The binder covers a surface of an S-adenosyl-L-methionine methyltransferase from Pseudomonadota that is built from a helix near the start of the chain, a second helix and several neighbouring loops. Charged side chains surround its exposed hydrophobic ones. The binder is a helical minibinder of 64 residues. All structures and binding effects described here are computed, and none is measured.

Target sequence: MSRLDSVIRRLQAQRACLQQGVDLVRDLQGPVLELGLGNGRTYDHIREICSNCEIFVFERKVAAHPDCIPDDEHLFLGDLSETLPRAVERFRGQVRLIHSDIGTGDQARNAEIGRYIAGFVPDLLCPGGIIISDQETAFSGAEALALPEGVRPGRYYMYRAGGAA

Starting binder: DIYERPLTREDLREVALLSSKDLEEFVRISRKLNKKNQDQIADVFEYQQDHGVDSVDEYLELNP

Modelled complex:
Amino acid sequence: MSRLDSVIRRLQAQRACLQQGVDLVRDLQGPVLELGLGNGRTYDHIREICSNCEIFVFERKVAAHPDCIPDDEHLFLGDLSETLPRAVERFRGQVRLIHSDIGTGDQARNAEIGRYIAGFVPDLLCPGGIIISDQETAFSGAEALALPEGVRPGRYYMYRAGGAA
Amino acid sequence: DIYERPLTREDLREVALLSSKDLEEFVRISRKLNKKNQDQIADVFEYQQDHGVDSVDEYLELNP
Repeated sequence: MSRLDSVIRRLQAQRACLQQGVDLVRDLQGPVLELGLGNGRTYDHIREICSNCEIFVFERKVAAHPDCIPDDEHLFLGDLSETLPRAVERFRGQVRLIHSDIGTGDQARNAEIGRYIAGFVPDLLCPGGIIISDQETAFSGAEALALPEGVRPGRYYMYRAGGAA
Repeated sequence: DIYERPLTREDLREVALLSSKDLEEFVRISRKLNKKNQDQIADVFEYQQDHGVDSVDEYLELNP
């Protein structure tokens, strides 16, 4: 498999997971949180597949394509140690979808960040809300969701918050 | 044209954005690039894997 083919497979998997997540939360209310912006690729895709979603982006340093930079009202700029607590204050129990793509080549650091994010997820998600993450972000009461067909396990994880019914 | 010449910073940004807007077109264009340009595209996305973001500008700062 060429390096380019590996990249393409990863992009297809990510897109499939995003579509499944949006489909599962389409009838819920509440904002979408995008943890990590990068070049803006996934933020832009979420805007396209969920045009009625209000999306808030979390990033330390904005380096995205100019067309994919959110306005100031939809940007939490800073380290997650500062911005996630502010998100809980603002959105407690209201978030329908969290997408997190913050992993690096440092596996120990990735696990630490994943555990940190998982600590806030139950305070953020509405009943039935979903997190899609490149890291394990399991939390108490979470349902681990099956990945879309064709998506290999171990790279993306999807969890659904338990419903309060 | 991007099939023959080296990719510029803006080319990389536009190709990376295309991967979200039209994945089929991204695949079609990327596979037509010469090997050097294909490797450069892969470098950008592999940087995301190594650093958790797909920032073209950050990649270029670290890999001039």

## Trial 1: S30D+S55R

After S30D+S55R, the binder likely binds far more loosely than the starting design. Binder Ser30 originally rests against target Leu4, and binder Ser55, in a loop, against target Ala63. The variant has no reliably modelled binding position. Both swaps put a larger, charged side chain against a nonpolar one, so either could be responsible.

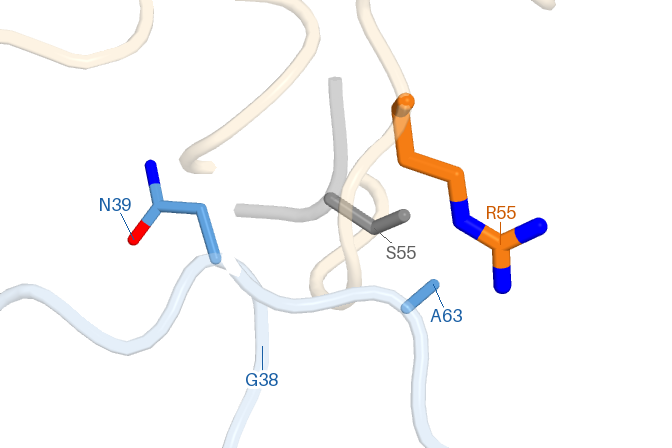
S55R near target Gly38, Asn39 and Ala63, with the old side chain in gray, the new one in orange and target residues in blue. Only one of the repeated predictions is pictured each time, with dashes for its possible hydrogen bonds; a bond that most other predictions lack is treated as absent in the text.

## Trial 2: Q38R+D50S

Adding Q38R+D50S should make binding much weaker. In the binder's third helix, Gln38 lies against target Leu4, and Asp50 forms a backbone-to-backbone hydrogen bond with target Gly105. The variant cannot be placed with confidence. Arginine may be unwelcome beside a leucine and near target Arg3, although its effect is not separable from that of D50S.

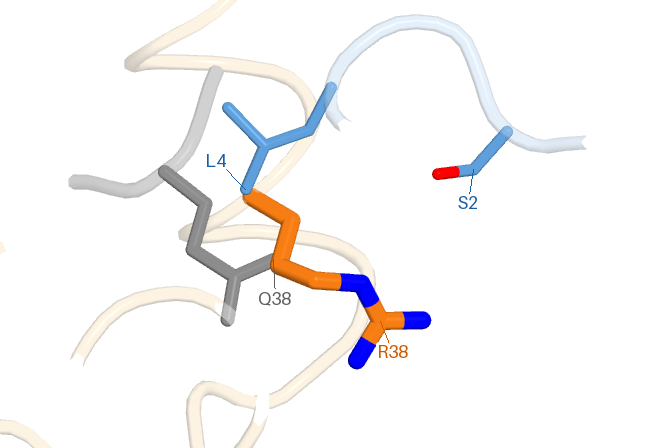
Q38R near target Ser2 and Leu4.

## Trial 3: F45R+V53I

After F45R+V53I, the binder is predicted to hold the target far more loosely than the best design so far. Binder Phe45 covers target Val7 and Leu11, while Val53 in the binder's loop has no lasting contact. No dependable complex emerges. The likelier cause is the replacement of an aromatic ring with a positive charge on this hydrophobic patch.

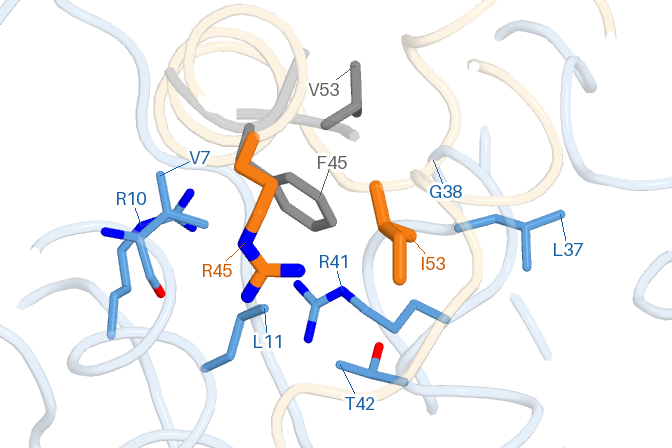
F45R+V53I laid onto the earlier design's pose, with target Val7, Arg10, Leu11 and Arg41 among the residues drawn.

## Trial 4: S19R+S20G

By the model's reckoning, the S19R+S20G variant is a much weaker binder. In the binder's first helix, Ser19 grazes target Leu11 and Arg41. Binder Ser20 sits against target Arg41 and hydrogen-bonds to Asp44 and, through backbone, His45. The variant's position is uncertain. The new arginine may repel target Arg41, and glycine both removes a side chain and tends to destabilize helices.

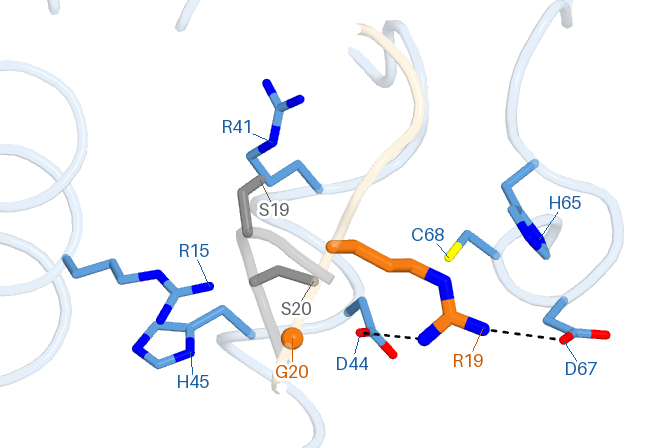
S19R+S20G near target Arg15, Arg41, Asp44, His45 and His65.

## Trial 5: E14L+D39Y

Once E14L+D39Y is introduced, the predicted interaction weakens sharply. Binder Glu14 only brushes target His65, whereas binder Asp39 forms a salt bridge with target Arg3. Tyrosine cannot supply that negative charge, which may explain the result, but the variant yields no trustworthy arrangement in which to check.

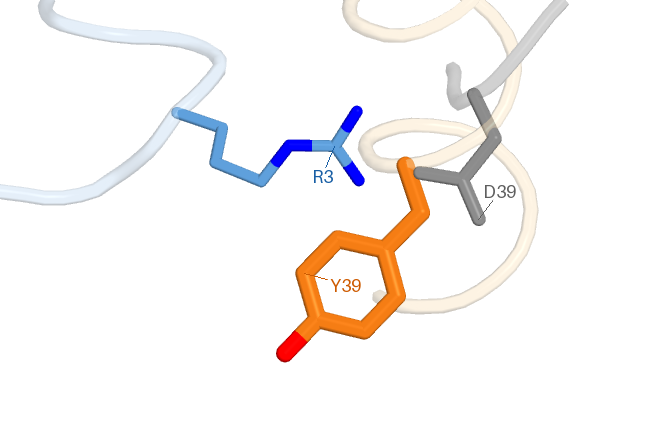
D39Y near target Arg3.

## Trial 6: R13L+F26M

The R13L+F26M variant shows reduced predicted binding. Binder position 13 loses its faint contact with target His65. In the binder's second helix, Phe26 lies against target Leu11, but Met26 meets Ile8 instead. Binder Ala42 gains contact with target Leu4, while binder Asp54 loses its backbone hydrogen bond to target Asn39. Flexible methionine may fill this site less well than a rigid ring.

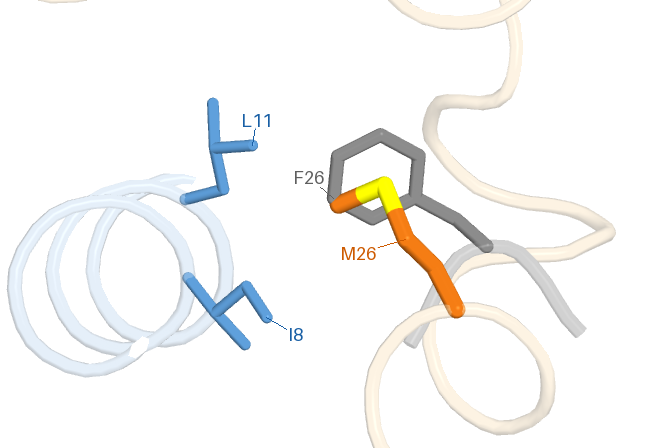
F26M near target Ile8 and Leu11.

## Trial 7: F45I+Q49V

After F45I+Q49V, the binder likely binds much more loosely. The swaps remove binder Phe45 from target Val7 and Leu11, and replace binder Gln49, which skims target Gly103 to Gly105 and Arg155. No convincing placement is found. Isoleucine keeps position 45 hydrophobic but may lack the ring's reach, and both new residues are β-branched, a shape less suited to helices.

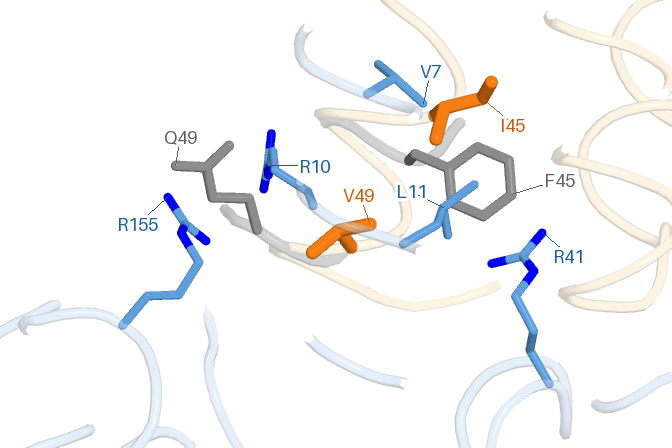
Q49V+F45I near target Val7, Arg10, Leu11, Arg41 and Arg155.

## Trial 8: Q48I+Q49I

Adding Q48I+Q49I should make binding weaker. Binder position 48 loses its marginal contact with target Arg41, while Ile49 settles against target Arg10 and Leu11. Binder Asp50 gains salt bridges to target Arg10 and Arg155, and binder His51 meets target Thr104, but the bridge from binder Asp39 to target Arg3 disappears. With so many gains, the contacts do not readily explain the decline.

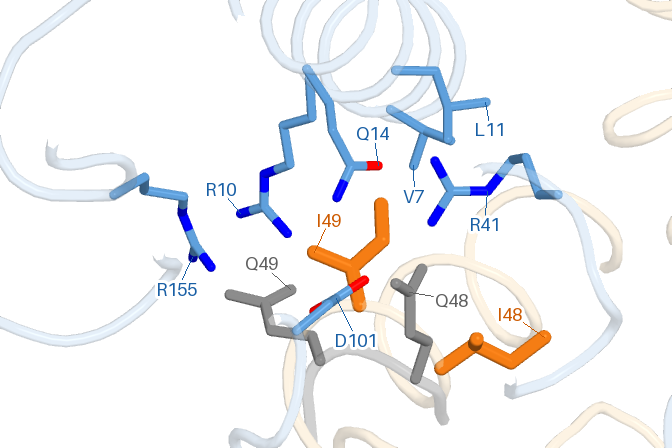
Q49I+Q48I near target Arg10, Leu11, Arg41 and Arg155.

## Trial 9: Q48E+Q49E

After Q48E+Q49E, the binder is predicted to hold the target more tightly than the best design so far. Where the glutamines made only glancing contact, binder Glu48 forms a salt bridge with target Arg41, and binder Glu49 lies along target Arg10 and pairs with both Arg10 and Arg155. Binder Ser20 also gains a backbone hydrogen bond to target Arg15. Glutamate is nearly the same shape as glutamine, so the benefit probably comes from negative charge facing these arginines. Both swaps are carried forward.

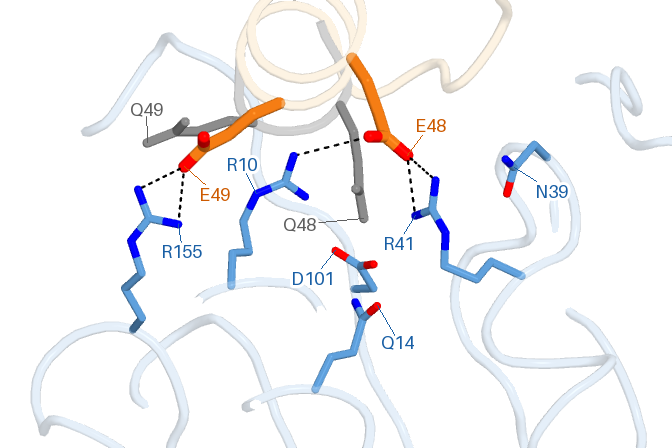
Q49E+Q48E near target Arg10, Asn39, Arg41 and Arg155.

## Trial 10: S19E+E49V

By the model's reckoning, the S19E+E49V variant is a weaker binder than the best design so far. Binder Glu19 turns serine's light contact into packing against target Leu11 and Arg41, with a salt bridge to Arg41. Binder Val49 still touches target Arg10 but cannot pair with it or Arg155. The binder shifts, and its Phe45 trades a backbone hydrogen bond to target Arg10 for packing. The new bridge apparently fails to compensate for those lost.

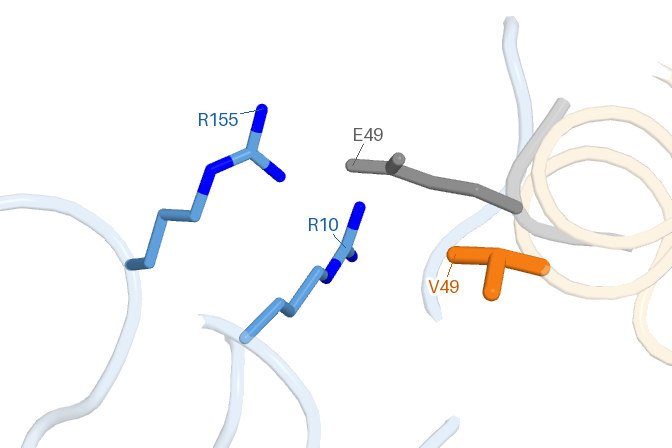
E49V near target Arg10 and Arg155.

## Trial 11: S20A+D50E

Once S20A+D50E is introduced, the predicted interaction strengthens greatly. Binder Ser20 touched target Arg41 and made a backbone hydrogen bond to Arg15, whereas Ala20 nestles against target Asn39, Gly40 and Arg41. Binder position 50 gives up its backbone bond to target Gly105 and has no consistent partner.

Nearby, binder Leu17 reaches target Asn39, and binder Lys21 leaves target Asp44 to lie against His65 and pair with Asp67. Binder Leu23 loses target Gln12, and binder Glu48 loses its bridge to target Arg41. Small, helix-favoring alanine may seat the first helix more closely, although neither swap is tried alone. Both are carried forward.

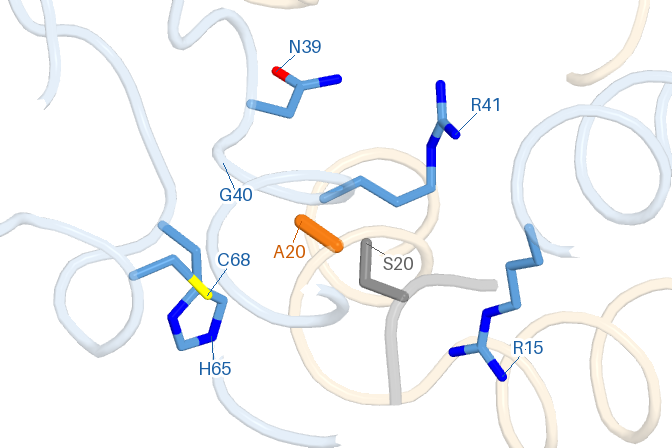
S20A near target Arg15, Asn39, Gly40, Arg41 and His65.

## Trial 12: D43L+E49L

The D43L+E49L variant shows greatly reduced predicted binding relative to the best design so far. Binder Leu43 touches target Arg3, and Leu49 touches target Arg10 and Leu11, but the acids' salt bridges to Arg3, Arg10 and Arg155 are gone. Binder Asp39 also releases target Arg3. Despite gains such as a hydrogen bond from binder Glu48 to target Asn39, nonpolar contact seems a poor substitute for charge pairing here.

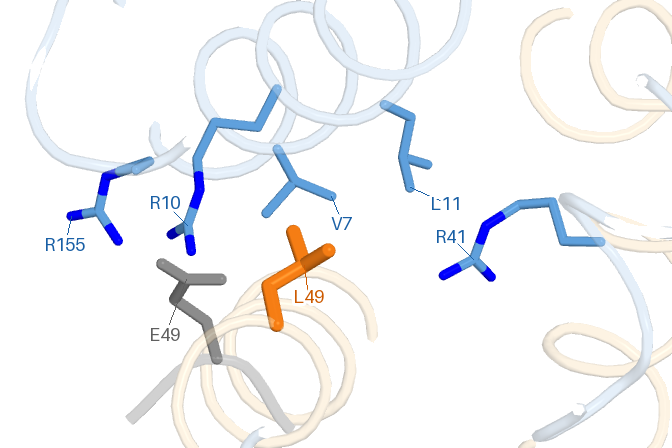
E49L near target Arg10, Leu11 and Arg155.

## Trial 13: F26Y+D39N

After F26Y+D39N, the binder likely binds far more loosely. Binder Phe26 by now only grazes target Ile8 and Leu11, and Tyr26 makes fuller contact with Leu11. Binder Asn39 keeps aspartate's shape without its charge, and the salt bridge to target Arg3 fades to a light touch. Binder Lys21 also loses target Asp67. The missing charge is a plausible cause, though tyrosine's hydroxyl may contribute.

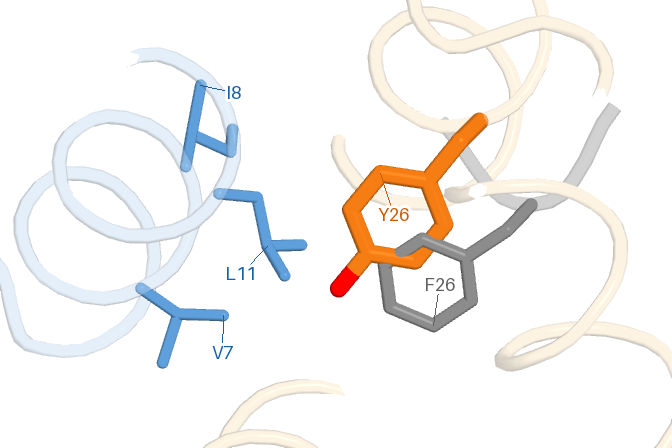
F26Y near target Val7, Ile8 and Leu11.

## Trial 14: R31V+Q38I

Adding R31V+Q38I should make binding much weaker. Binder Arg31 pairs with target Asp5 and lies across Ile8, whereas the short Val31 only brushes Leu4. Binder Ile38 touches target Leu4, as glutamine did. The binder shifts, restoring its Glu48 bridge to target Arg41 but parting its Ala20 from target Asn39 and its Lys21 from target His65 and Asp67. Arginine's length and charge may help fix the binder's orientation.

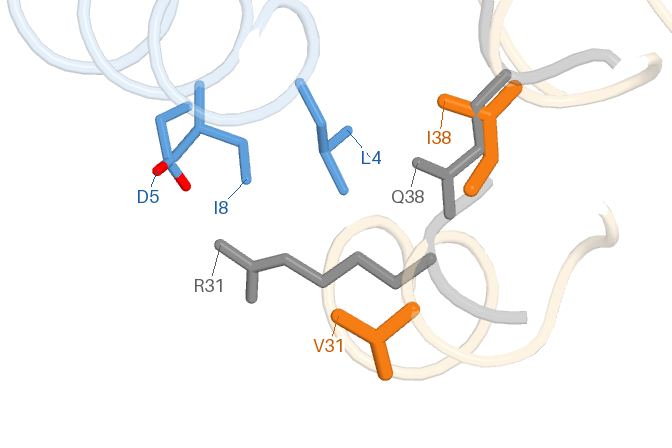
R31V+Q38I near target Leu4, Asp5 and Ile8.

## Trial 15: F45M+E49I

After F45M+E49I, the binder is predicted to hold the target much more loosely than the best design so far. Binder Met45 keeps target Val7 but loses Leu11 and the backbone bond to Arg10. Binder Ile49 touches target Arg10 without glutamate's bridges to Arg10 and Arg155. Binder Lys21 returns from target Asp67 to Asp44, close to the like-charged Arg47, and binder Asp39 releases target Arg3. Poorer hydrophobic cover and lost charge pairing could both contribute.

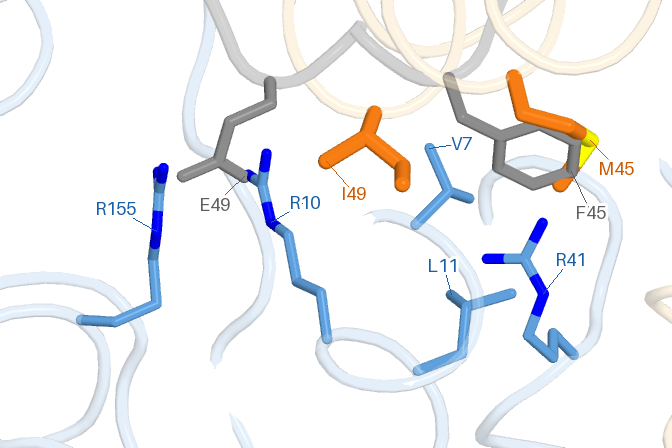
F45M+E49I near target Val7, Arg10, Leu11 and Arg155.

## Trial 16: L23E+V53L

By the model's reckoning, the L23E+V53L variant is a much weaker binder. Like leucine, binder Glu23 lies against target Leu11 and Arg15, and it adds a salt bridge to Arg15, but binder Glu24 loses its own bridge to that residue. Binder position 53 still has no lasting contact, while binder Leu17 and Val56 lose target Asn39. The new charge seems merely to displace an existing pairing while sitting unfavorably beside a target leucine.

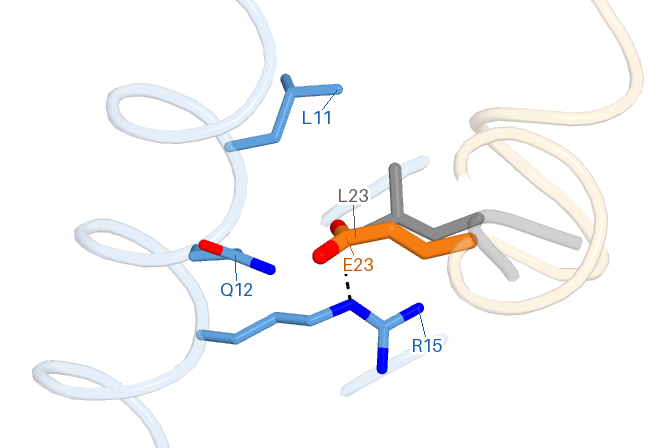
L23E near target Leu11, Gln12 and Arg15.

## What the target wants from a binder

The best design overall comes from trial 11 and carries S20A+Q48E+Q49E+D50E. It is predicted to bind far better than the starting design, with a confidently modelled interface.

Final binder: DIYERPLTREDLREVALLSAKDLEEFVRISRKLNKKNQDQIADVFEYEEEHGVDSVDEYLELNP

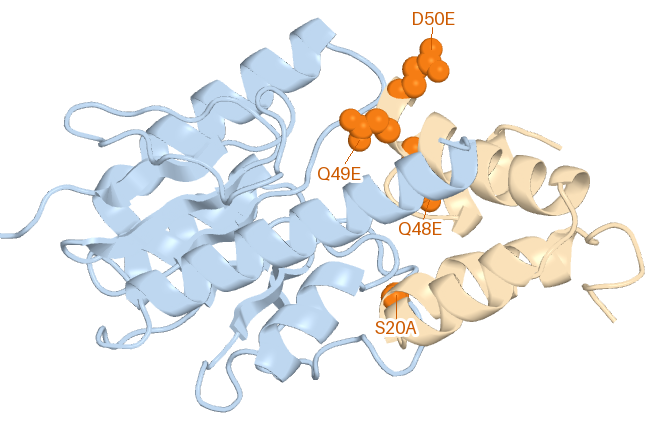
The whole final complex, with the target in pale blue, the binder in pale orange and side chains that differ from the start as orange spheres.

Because every trial combines swaps, preferences at single positions are inferences. The predictions favor hydrophobic cover for target Leu4, Val7, Ile8 and Leu11, supplied by binder Leu23, Val27, Ile41 and Phe45. Variants with arginine, isoleucine or methionine in place of Phe45 all fare much worse.

Around that patch, they favor complementary charges. Acids at binder positions 39, 43 and 46 face target Arg3, binder Glu49 pairs with target Arg10 and Arg155, and binder Glu24 with target Arg15. Binder Arg31 and Lys21 answer target Asp5 and Asp67. A small alanine at binder position 20 suits target Asn39, Gly40 and Arg41, with binder Leu17 alongside against target Asn39 and His65. Binder Glu48 and Glu50 arrive with improvements but keep no steady partner, so their roles are less certain.

The predictions disfavor trading paired charges for neutral side chains, replacing the phenylalanines and putting charge against the hydrophobic patch. An added salt bridge or extra packing offers little when established contacts are lost with it.